An antibody Fv against a Roseomonas integrase domain

A tryptophan sits in a helix near the end of the target chain, with a neighbouring strand and several charged side chains completing the site. The target is an integrase DNA-binding domain-containing protein from Roseomonas mucosa, possibly just one domain of it.

Target sequence: MKVRALLAKGEAKRTSDGGNLYLVVTGPETGNWALRYMREGKAREMGLGAAVLDGRGAGLTLAEARDEAARLVRILRDGGDPLAVWIGME

Starting Fv: VH: EVQLVESGGGLVQPGGSLRLSCAASGFTFSRFPMNWVRQAPGKGLEWVANIQTDGKRKYYVDSVRGRFTISRDNAKNSLYLQMNSLRAEDTAVYYCARFSIEEKKKKKNGGTYWGQGTLVTVSS VL: DIQMTQSPSTLSASVGDRVTITCRASQSVDEYLAWYQQKPRKAPKLLIYKASSLKSGVPSRFSGSGSGTEFTLTISSLQPDDFATYYCQQLNNYPLTFGGGTKVEIK

Predicted complex (target, then binder):
Amino acid sequence: MKVRALLAKGEAKRTSDGGNLYLVVTGPETGNWALRYMREGKAREMGLGAAVLDGRGAGLTLAEARDEAARLVRILRDGGDPLAVWIGME
Amino acid sequence: EVQLVESGGGLVQPGGSLRLSCAASGFTFSRFPMNWVRQAPGKGLEWVANIQTDGKRKYYVDSVRGRFTISRDNAKNSLYLQMNSLRAEDTAVYYCARFSIEEKKKKKNGGTYWGQGTLVTVSS
Amino acid sequence: DIQMTQSPSTLSASVGDRVTITCRASQSVDEYLAWYQQKPRKAPKLLIYKASSLKSGVPSRFSGSGSGTEFTLTISSLQPDDFATYYCQQLNNYPLTFGGGTKVEIK
Repeated sequence: MKVRALLAKGEAKRTSDGGNLYLVVTGPETGNWALRYMREGKAREMGLGAAVLDGRGAGLTLAEARDEAARLVRILRDGGDPLAVWIGME
Repeated sequence: EVQLVESGGGLVQPGGSLRLSCAASGFTFSRFPMNWVRQAPGKGLEWVANIQTDGKRKYYVDSVRGRFTISRDNAKNSLYLQMNSLRAEDTAVYYCARFSIEEKKKKKNGGTYWGQGTLVTVSS
Repeated sequence: DIQMTQSPSTLSASVGDRVTITCRASQSVDEYLAWYQQKPRKAPKLLIYKASSLKSGVPSRFSGSGSGTEFTLTISSLQPDDFATYYCQQLNNYPLTFGGGTKVEIK
């Protein structure tokens, strides 16, 4: 995924990273990471935070978003609810 | 019984720093993401920050990003908010909160809990 | 960010009235919406979780409905203890945004 180019273009769309992770561009230099998945027969989308190009920003780089998505997908594969874990349910 | 008790609020000048603490008891603190929420006098609730159970994944509202740092010490059942470069707009009661998307009927101490808050005043 | 628009901002009512408060999300939050009651100088108190589920110990006169982008909190017969400020919060996306609040006042 070419995050810099997608943010610079600023075209409003969802672009897959090849799995459950998507970059959601809403305007020039404005994007958010999302996790899209099926649970209990429903399509779901979780917002993971703002997309940033370096680790000094207040959001997630591509590498950080991939790491978070992998953690959440493992929860999903184990039959859990990724949102419940991410917000808090015990 | 779940308890969250904030401390460390006070009066500070613009540009100053404060560190808030939240002491947690009555639940397994290390298993829950934790949050700070603030409320300016006479205003609504504003979510400020979240920290995941590992103490590494953190989320912030845009207005505090780069100035505030959320952290936790799971061994001490404690949540922290380091506030630097404080502005008048940061004046608020700061709440420690544990959120949940649902409540388990059979789980005595499940669900959402708030502390009573600590006041931060940023003024010349 | 998901913007939560809550209406009305202030509501005047009498004991016994049916009160309805609305919350609108700028994009879908599915059913992941909570309602809180807050009294002056007190922490918020959870009333409703997952849009329509009543927290244990909350009076049955409180109910919630909706999903996606439109949500309501209803108090079927307002009681003196219900004069307070009410907030919605979405729990689908960080930041976990709140509505602006609805102050329910005595008429």

The structures and every shift in binding described here are computed, and none has been checked by measurement. HC and LC mark the binder's heavy and light chains, numbered sequentially along each, and residues without either label belong to the target. Each mutant is built on the running best and compared with it.

How does predicted affinity respond to swapping LC Asn92 to Tyr? It holds steady. This CDR-L3 asparagine hydrogen-bonds to the backbone of Glu45, whereas tyrosine rests against Leu83, and LC Leu91 picks up Ile87. Greasy contact seems to offset the lost bond.

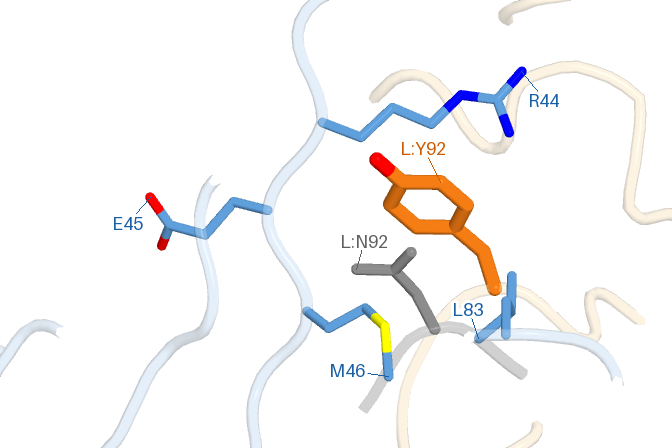
LC Asn92 to Tyr near Glu45 and Leu83, with the old side chain gray, the new one orange and target residues blue. In every panel, a dashed line is a polar contact in that particular model; the description keeps to bonds found in a majority of the models.

Does pairing HC Pro33 to Arg with HC Phe99 to Thr make binding tighter or looser? Far looser, by prediction. The CDR-H1 proline lies against Ile87 and Gly88, which the CDR-H3 phenylalanine only grazes. The mutant has no reliable pose. Arginine may be too bulky here, but either swap could be responsible.

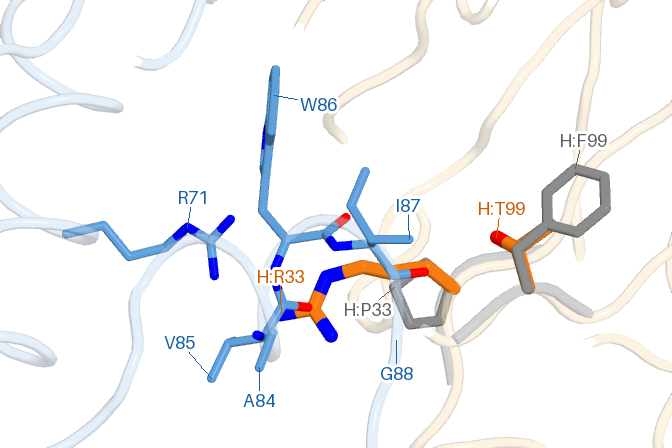
HC Pro33 to Arg and HC Phe99 to Thr, overlaid on the earlier pose near Ile87 and Gly88.

Does swapping HC Tyr59 to Thr cost affinity? No, the mutant is predicted to keep about as much. In CDR-H2, tyrosine hydrogen-bonds to Glu68 and Trp86 and leans on the latter. Threonine makes no lasting contact, though a new backbone bond between LC Asn92 and Gly47 may compensate.

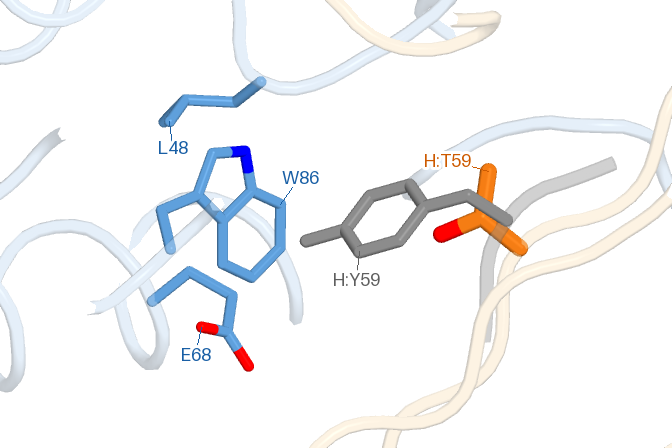
HC Tyr59 to Thr beside Glu68 and Trp86.

What does HC Gln52 to Asp do to predicted affinity? It falls sharply. This CDR-H2 glutamine hydrogen-bonds to the Trp86 backbone, and with aspartate the complex cannot be placed with confidence. A short, negative side chain that cannot donate a hydrogen bond is probably a poor partner for a backbone carbonyl.

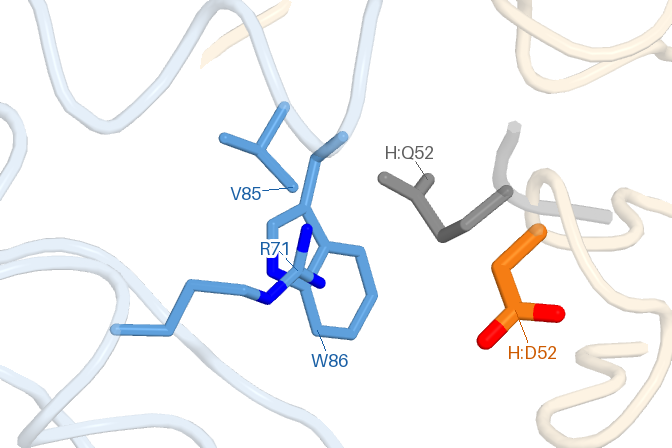
HC Gln52 to Asp near Arg71, Val85 and Trp86.

Is binding tighter or looser with HC Pro33 to Asn? Tighter, in the prediction. Asparagine keeps proline's contact with Ile87 and Gly88 and adds hydrogen bonds to the backbone of Val85, Trp86 and Gly88. Its own backbone also bonds with Gly88. Helix ends leave carbonyls unpaired, which likely suits a small amide. This mutant becomes the running best.

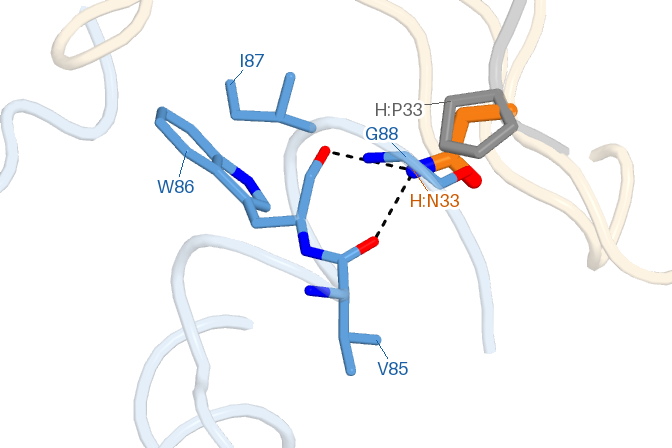
HC Pro33 to Asn beside Val85, Trp86, Ile87 and Gly88.

Does HC Phe32 to Tyr leave the binder with less affinity? No, predicted affinity is much the same. Either ring sits against Met89 from CDR-H1, and the added hydroxyl finds no target partner. HC Arg57 slips off Arg71 at no evident cost.

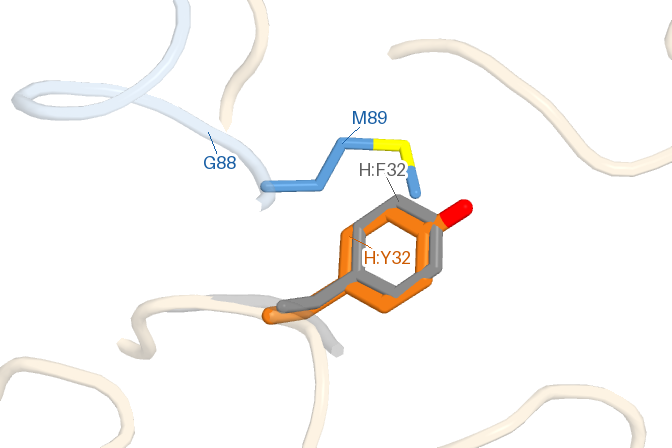
HC Phe32 to Tyr next to Gly88 and Met89.

Where does predicted affinity go with LC Tyr32 to Asp? Down. The CDR-L1 tyrosine lies against Arg44 and Leu83. Aspartate keeps Leu83 and forms a salt bridge with Arg44, but LC Glu31 loses its own bridge there. Hydrogen bonds from HC Gln52 to Arg71 and LC Asn92 to Glu45 also disappear. A third consecutive acid may simply compete for the same arginine.

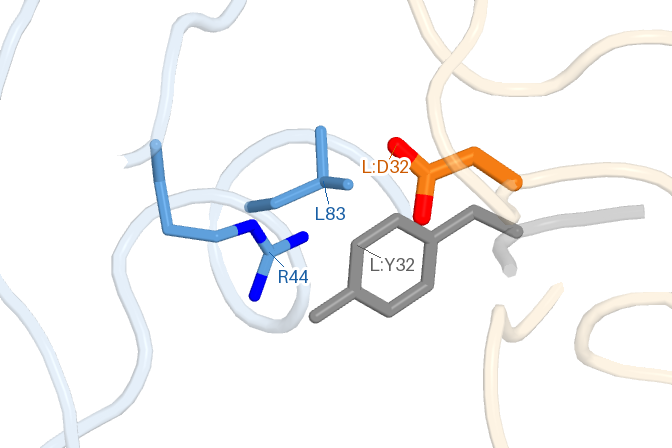
LC Tyr32 to Asp by Arg44 and Leu83.

Do HC Gln52 to Lys and LC Asn93 to Ser together tighten or loosen binding? They are predicted to tighten it greatly. Lysine gives up glutamine's bond to Arg71, keeps the one to the Trp86 backbone and lays its long chain against that tryptophan. In CDR-L3, serine touches Gly47 as asparagine did and adds a hydrogen bond to its backbone. LC Asn92 and LC Tyr94 gain backbone bonds with Gly47, and HC Tyr59 reaches Leu60. The credit cannot be divided, and both swaps enter the running best.

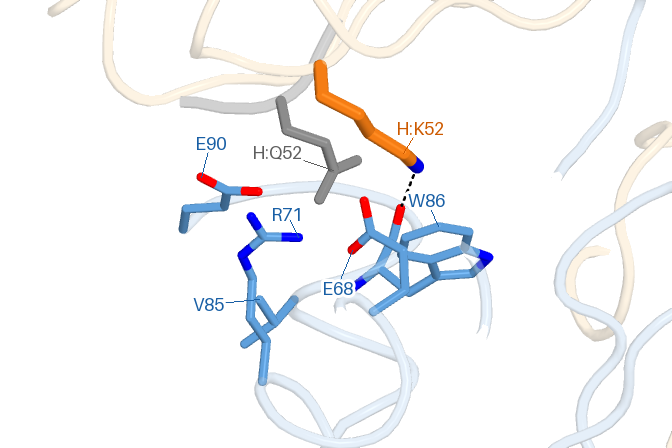
HC Gln52 to Lys among Glu68, Arg71, Val85, Trp86 and Glu90.

Is any affinity lost with LC Tyr94 to Met? No, the prediction is a gain. Methionine keeps this CDR-L3 position's backbone bond with Gly47 but drops tyrosine's bond to the Trp86 backbone and its contact with Ile87. It settles against Leu48 and Trp86, while LC Tyr32 regains Arg44. A flexible, nonpolar chain seems to fit this spot better, and it joins the running best.

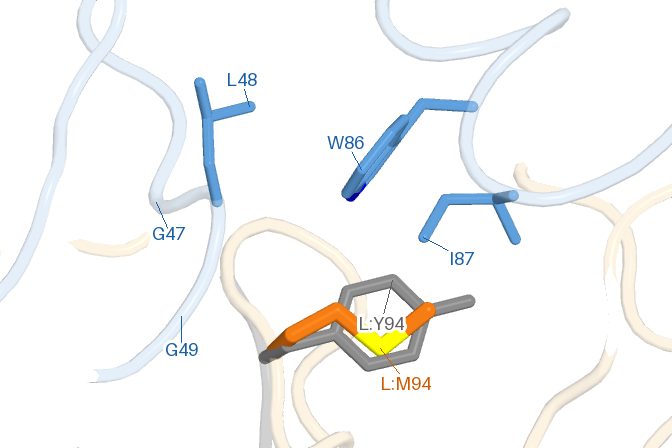
LC Tyr94 to Met near Gly47, Leu48, Trp86 and Ile87.

What happens to predicted affinity on returning HC Asn33 to Pro? It hardly moves. The hydrogen bonds to Val85, Trp86 and Gly88 vanish, leaving proline against Ile87 and Gly88. The swaps made since may have rendered those bonds less important. The running best keeps asparagine.

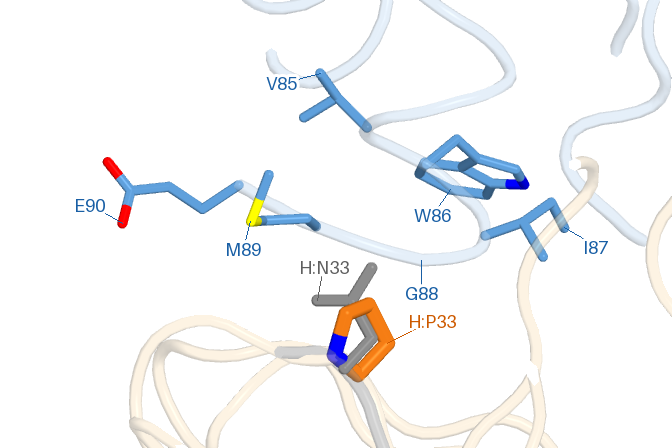
HC Asn33 to Pro along Val85 through Glu90.

Does a mutant with HC Arg57 to Pro and LC Asn92 to Gly bind more tightly or more loosely? Much more loosely, as modelled. The CDR-H2 arginine lies against Glu68 and the like-charged Arg71, forming salt bridges with Glu68 and Glu90. Proline touches Leu60, Glu68 and Trp86 but bridges nothing, and HC Thr53 loses its packing with Glu90. Glycine gives up the bonds to Glu45 and Gly47. Either swap could also disturb its loop's shape.

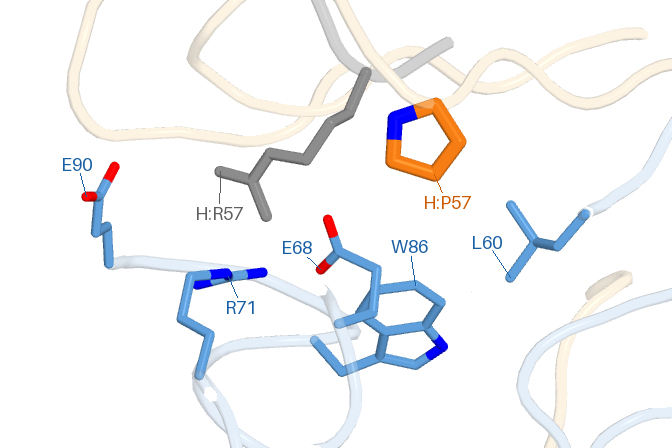
HC Arg57 to Pro near Leu60, Glu68, Arg71, Trp86 and Glu90.

Does combining HC Arg57 to Tyr with HC Ile101 to Met sacrifice affinity? Yes, less is predicted to remain. Tyrosine trades the salt bridges for contact with Leu60, Glu64 and Glu68 and a hydrogen bond to Asp67. In CDR-H3, methionine keeps isoleucine's hold on Ala84 and Ile87 but misses Leu83. CDR-L1 shifts too: LC Asp30 bridges to Lys42, LC Glu31 nears the like-charged Glu40, and LC Tyr32 leaves Arg44 and bonds to Asp81. Losing the arginine's charge is a plausible cause, though not an isolated one.

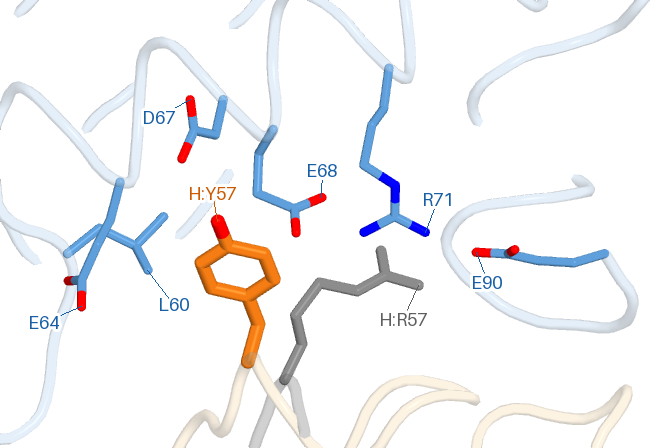
HC Arg57 to Tyr near Leu60, Glu64, Asp67 and Glu68.

How does LC Asp30 to Glu affect predicted affinity? It stays level. The longer acid preserves the CDR-L1 salt bridge with Arg44, leans on that residue and bonds to the Glu45 backbone. HC Arg65 gains a bond to Gly57 while LC Ser93 loses its bond to Gly47, so the changes may cancel.

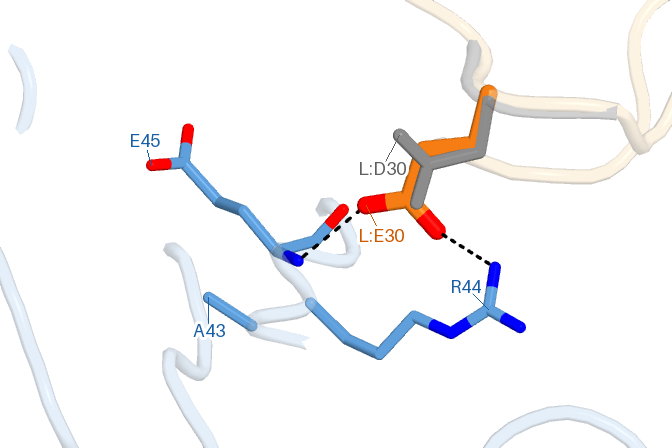
LC Asp30 to Glu beside Arg44 and Glu45.

Is the grip tighter or looser after swapping LC Asp30 to Asn? Looser, according to the prediction. The neutral amide forfeits the salt bridge and only brushes Arg44 and Glu45, and LC Tyr32 comes off Arg44. Nothing appears to replace what is lost.

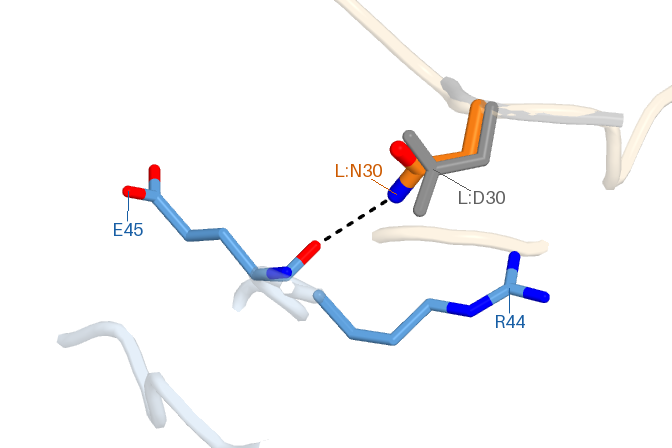
LC Asp30 to Asn near Arg44 and Glu45.

Does LC Asp30 to Phe give up affinity? No, about as much is expected to remain. The salt bridge and the contact between LC Tyr32 and Arg44 go again, but the ring spreads over Arg44 and Glu45. Packing can apparently stand in for charge here.

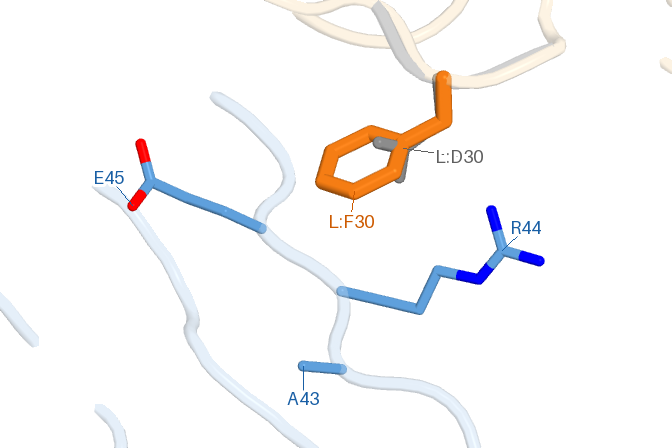
LC Asp30 to Phe against Arg44 and Glu45.

What change in predicted affinity follows HC Thr53 to Asn? Next to none. The CDR-H2 threonine touches and hydrogen-bonds to Glu90, which asparagine scarcely reaches, and HC Asn33 loses contact with Ile87. Those contacts seem dispensable.

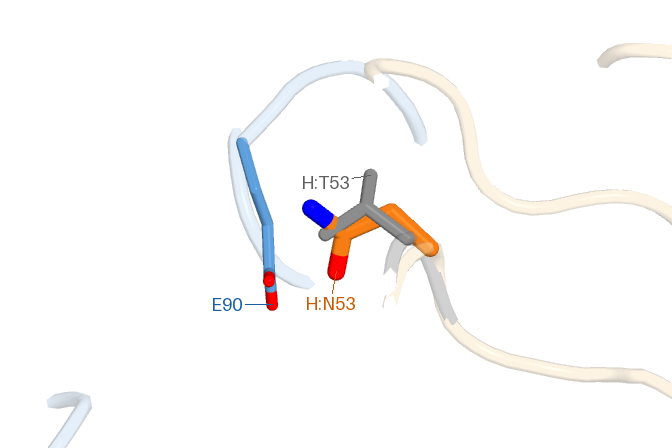
HC Thr53 to Asn beside Glu90.

Does LC Leu91 to Met bind more tightly or more loosely? Neither, as computed. Both CDR-L3 side chains merely skim Leu83 and Ile87, so one nonpolar residue likely serves as well as the other.

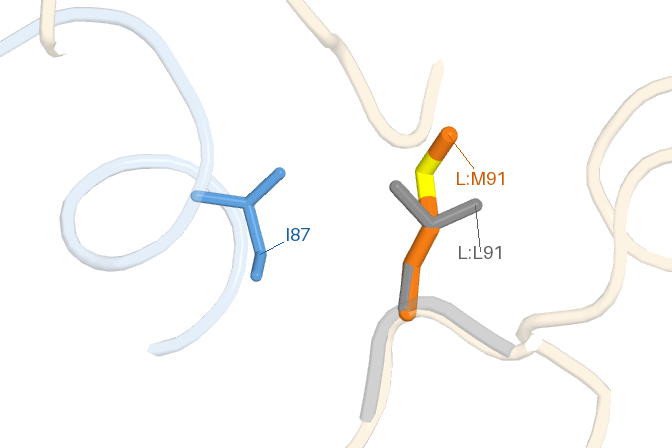
LC Leu91 to Met near Ile87.

Does the binder hold less affinity with LC Tyr32 to Asn? No, it is predicted to hold about the same. Asparagine lets go of Arg44 but stays against Leu83. This suggests that aspartate's trouble here was its charge rather than the missing ring, although that swap was made in an earlier design.

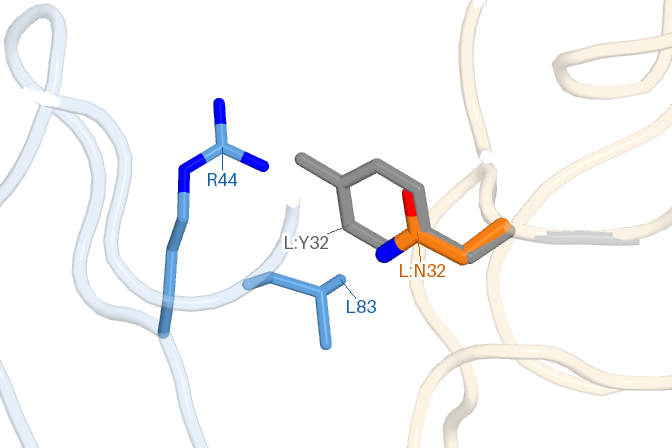
LC Tyr32 to Asn by Arg44 and Leu83.

The best design overall carries HC Pro33 to Asn, HC Gln52 to Lys, LC Asn93 to Ser and LC Tyr94 to Met. It is predicted to bind far better than the starting Fv, with a confidently modelled interface.

Its sequence: VH: EVQLVESGGGLVQPGGSLRLSCAASGFTFSRFNMNWVRQAPGKGLEWVANIKTDGKRKYYVDSVRGRFTISRDNAKNSLYLQMNSLRAEDTAVYYCARFSIEEKKKKKNGGTYWGQGTLVTVSS VL: DIQMTQSPSTLSASVGDRVTITCRASQSVDEYLAWYQQKPRKAPKLLIYKASSLKSGVPSRFSGSGSGTEFTLTISSLQPDDFATYYCQQLNSMPLTFGGGTKVEIK

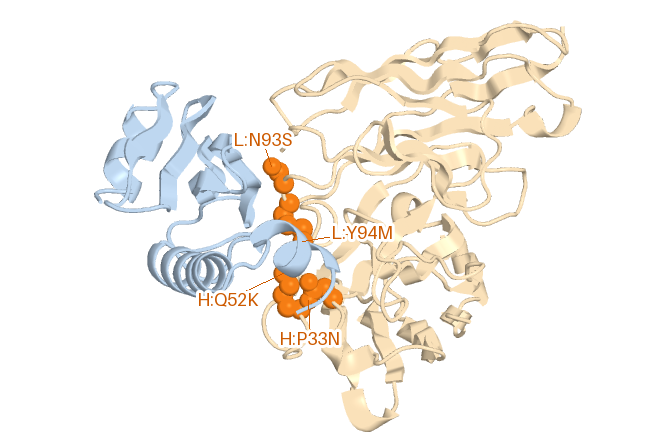
The whole final complex, with the target pale blue, the binder pale orange and side chains that differ from the start as orange spheres.

The predictions favor a binder that grips both Trp86 and the strand around Gly47. For Trp86, that means a long hydrogen-bond donor at HC 52 and a flexible, nonpolar side chain at LC 94. Along the strand, LC 92 to 94 supply hydrogen bonds, with lysine at HC 52 and serine at LC 93 supported only as a pair. HC 33 suits a compact residue, with asparagine ahead of proline in one setting and level in another.

Around that core, the best design keeps HC Arg57 between Glu68 and Glu90, HC Ile101 against Leu83, Ala84 and Ile87, and a ring at HC 32 on Met89. Facing Arg44, LC 30 does well with either an acid or a phenyl ring. The predictions disfavor aspartate at HC 52 or LC 32 and asparagine at LC 30. They also counsel caution about putting arginine at HC 33 or removing it from HC 57, though those swaps were only tried alongside others.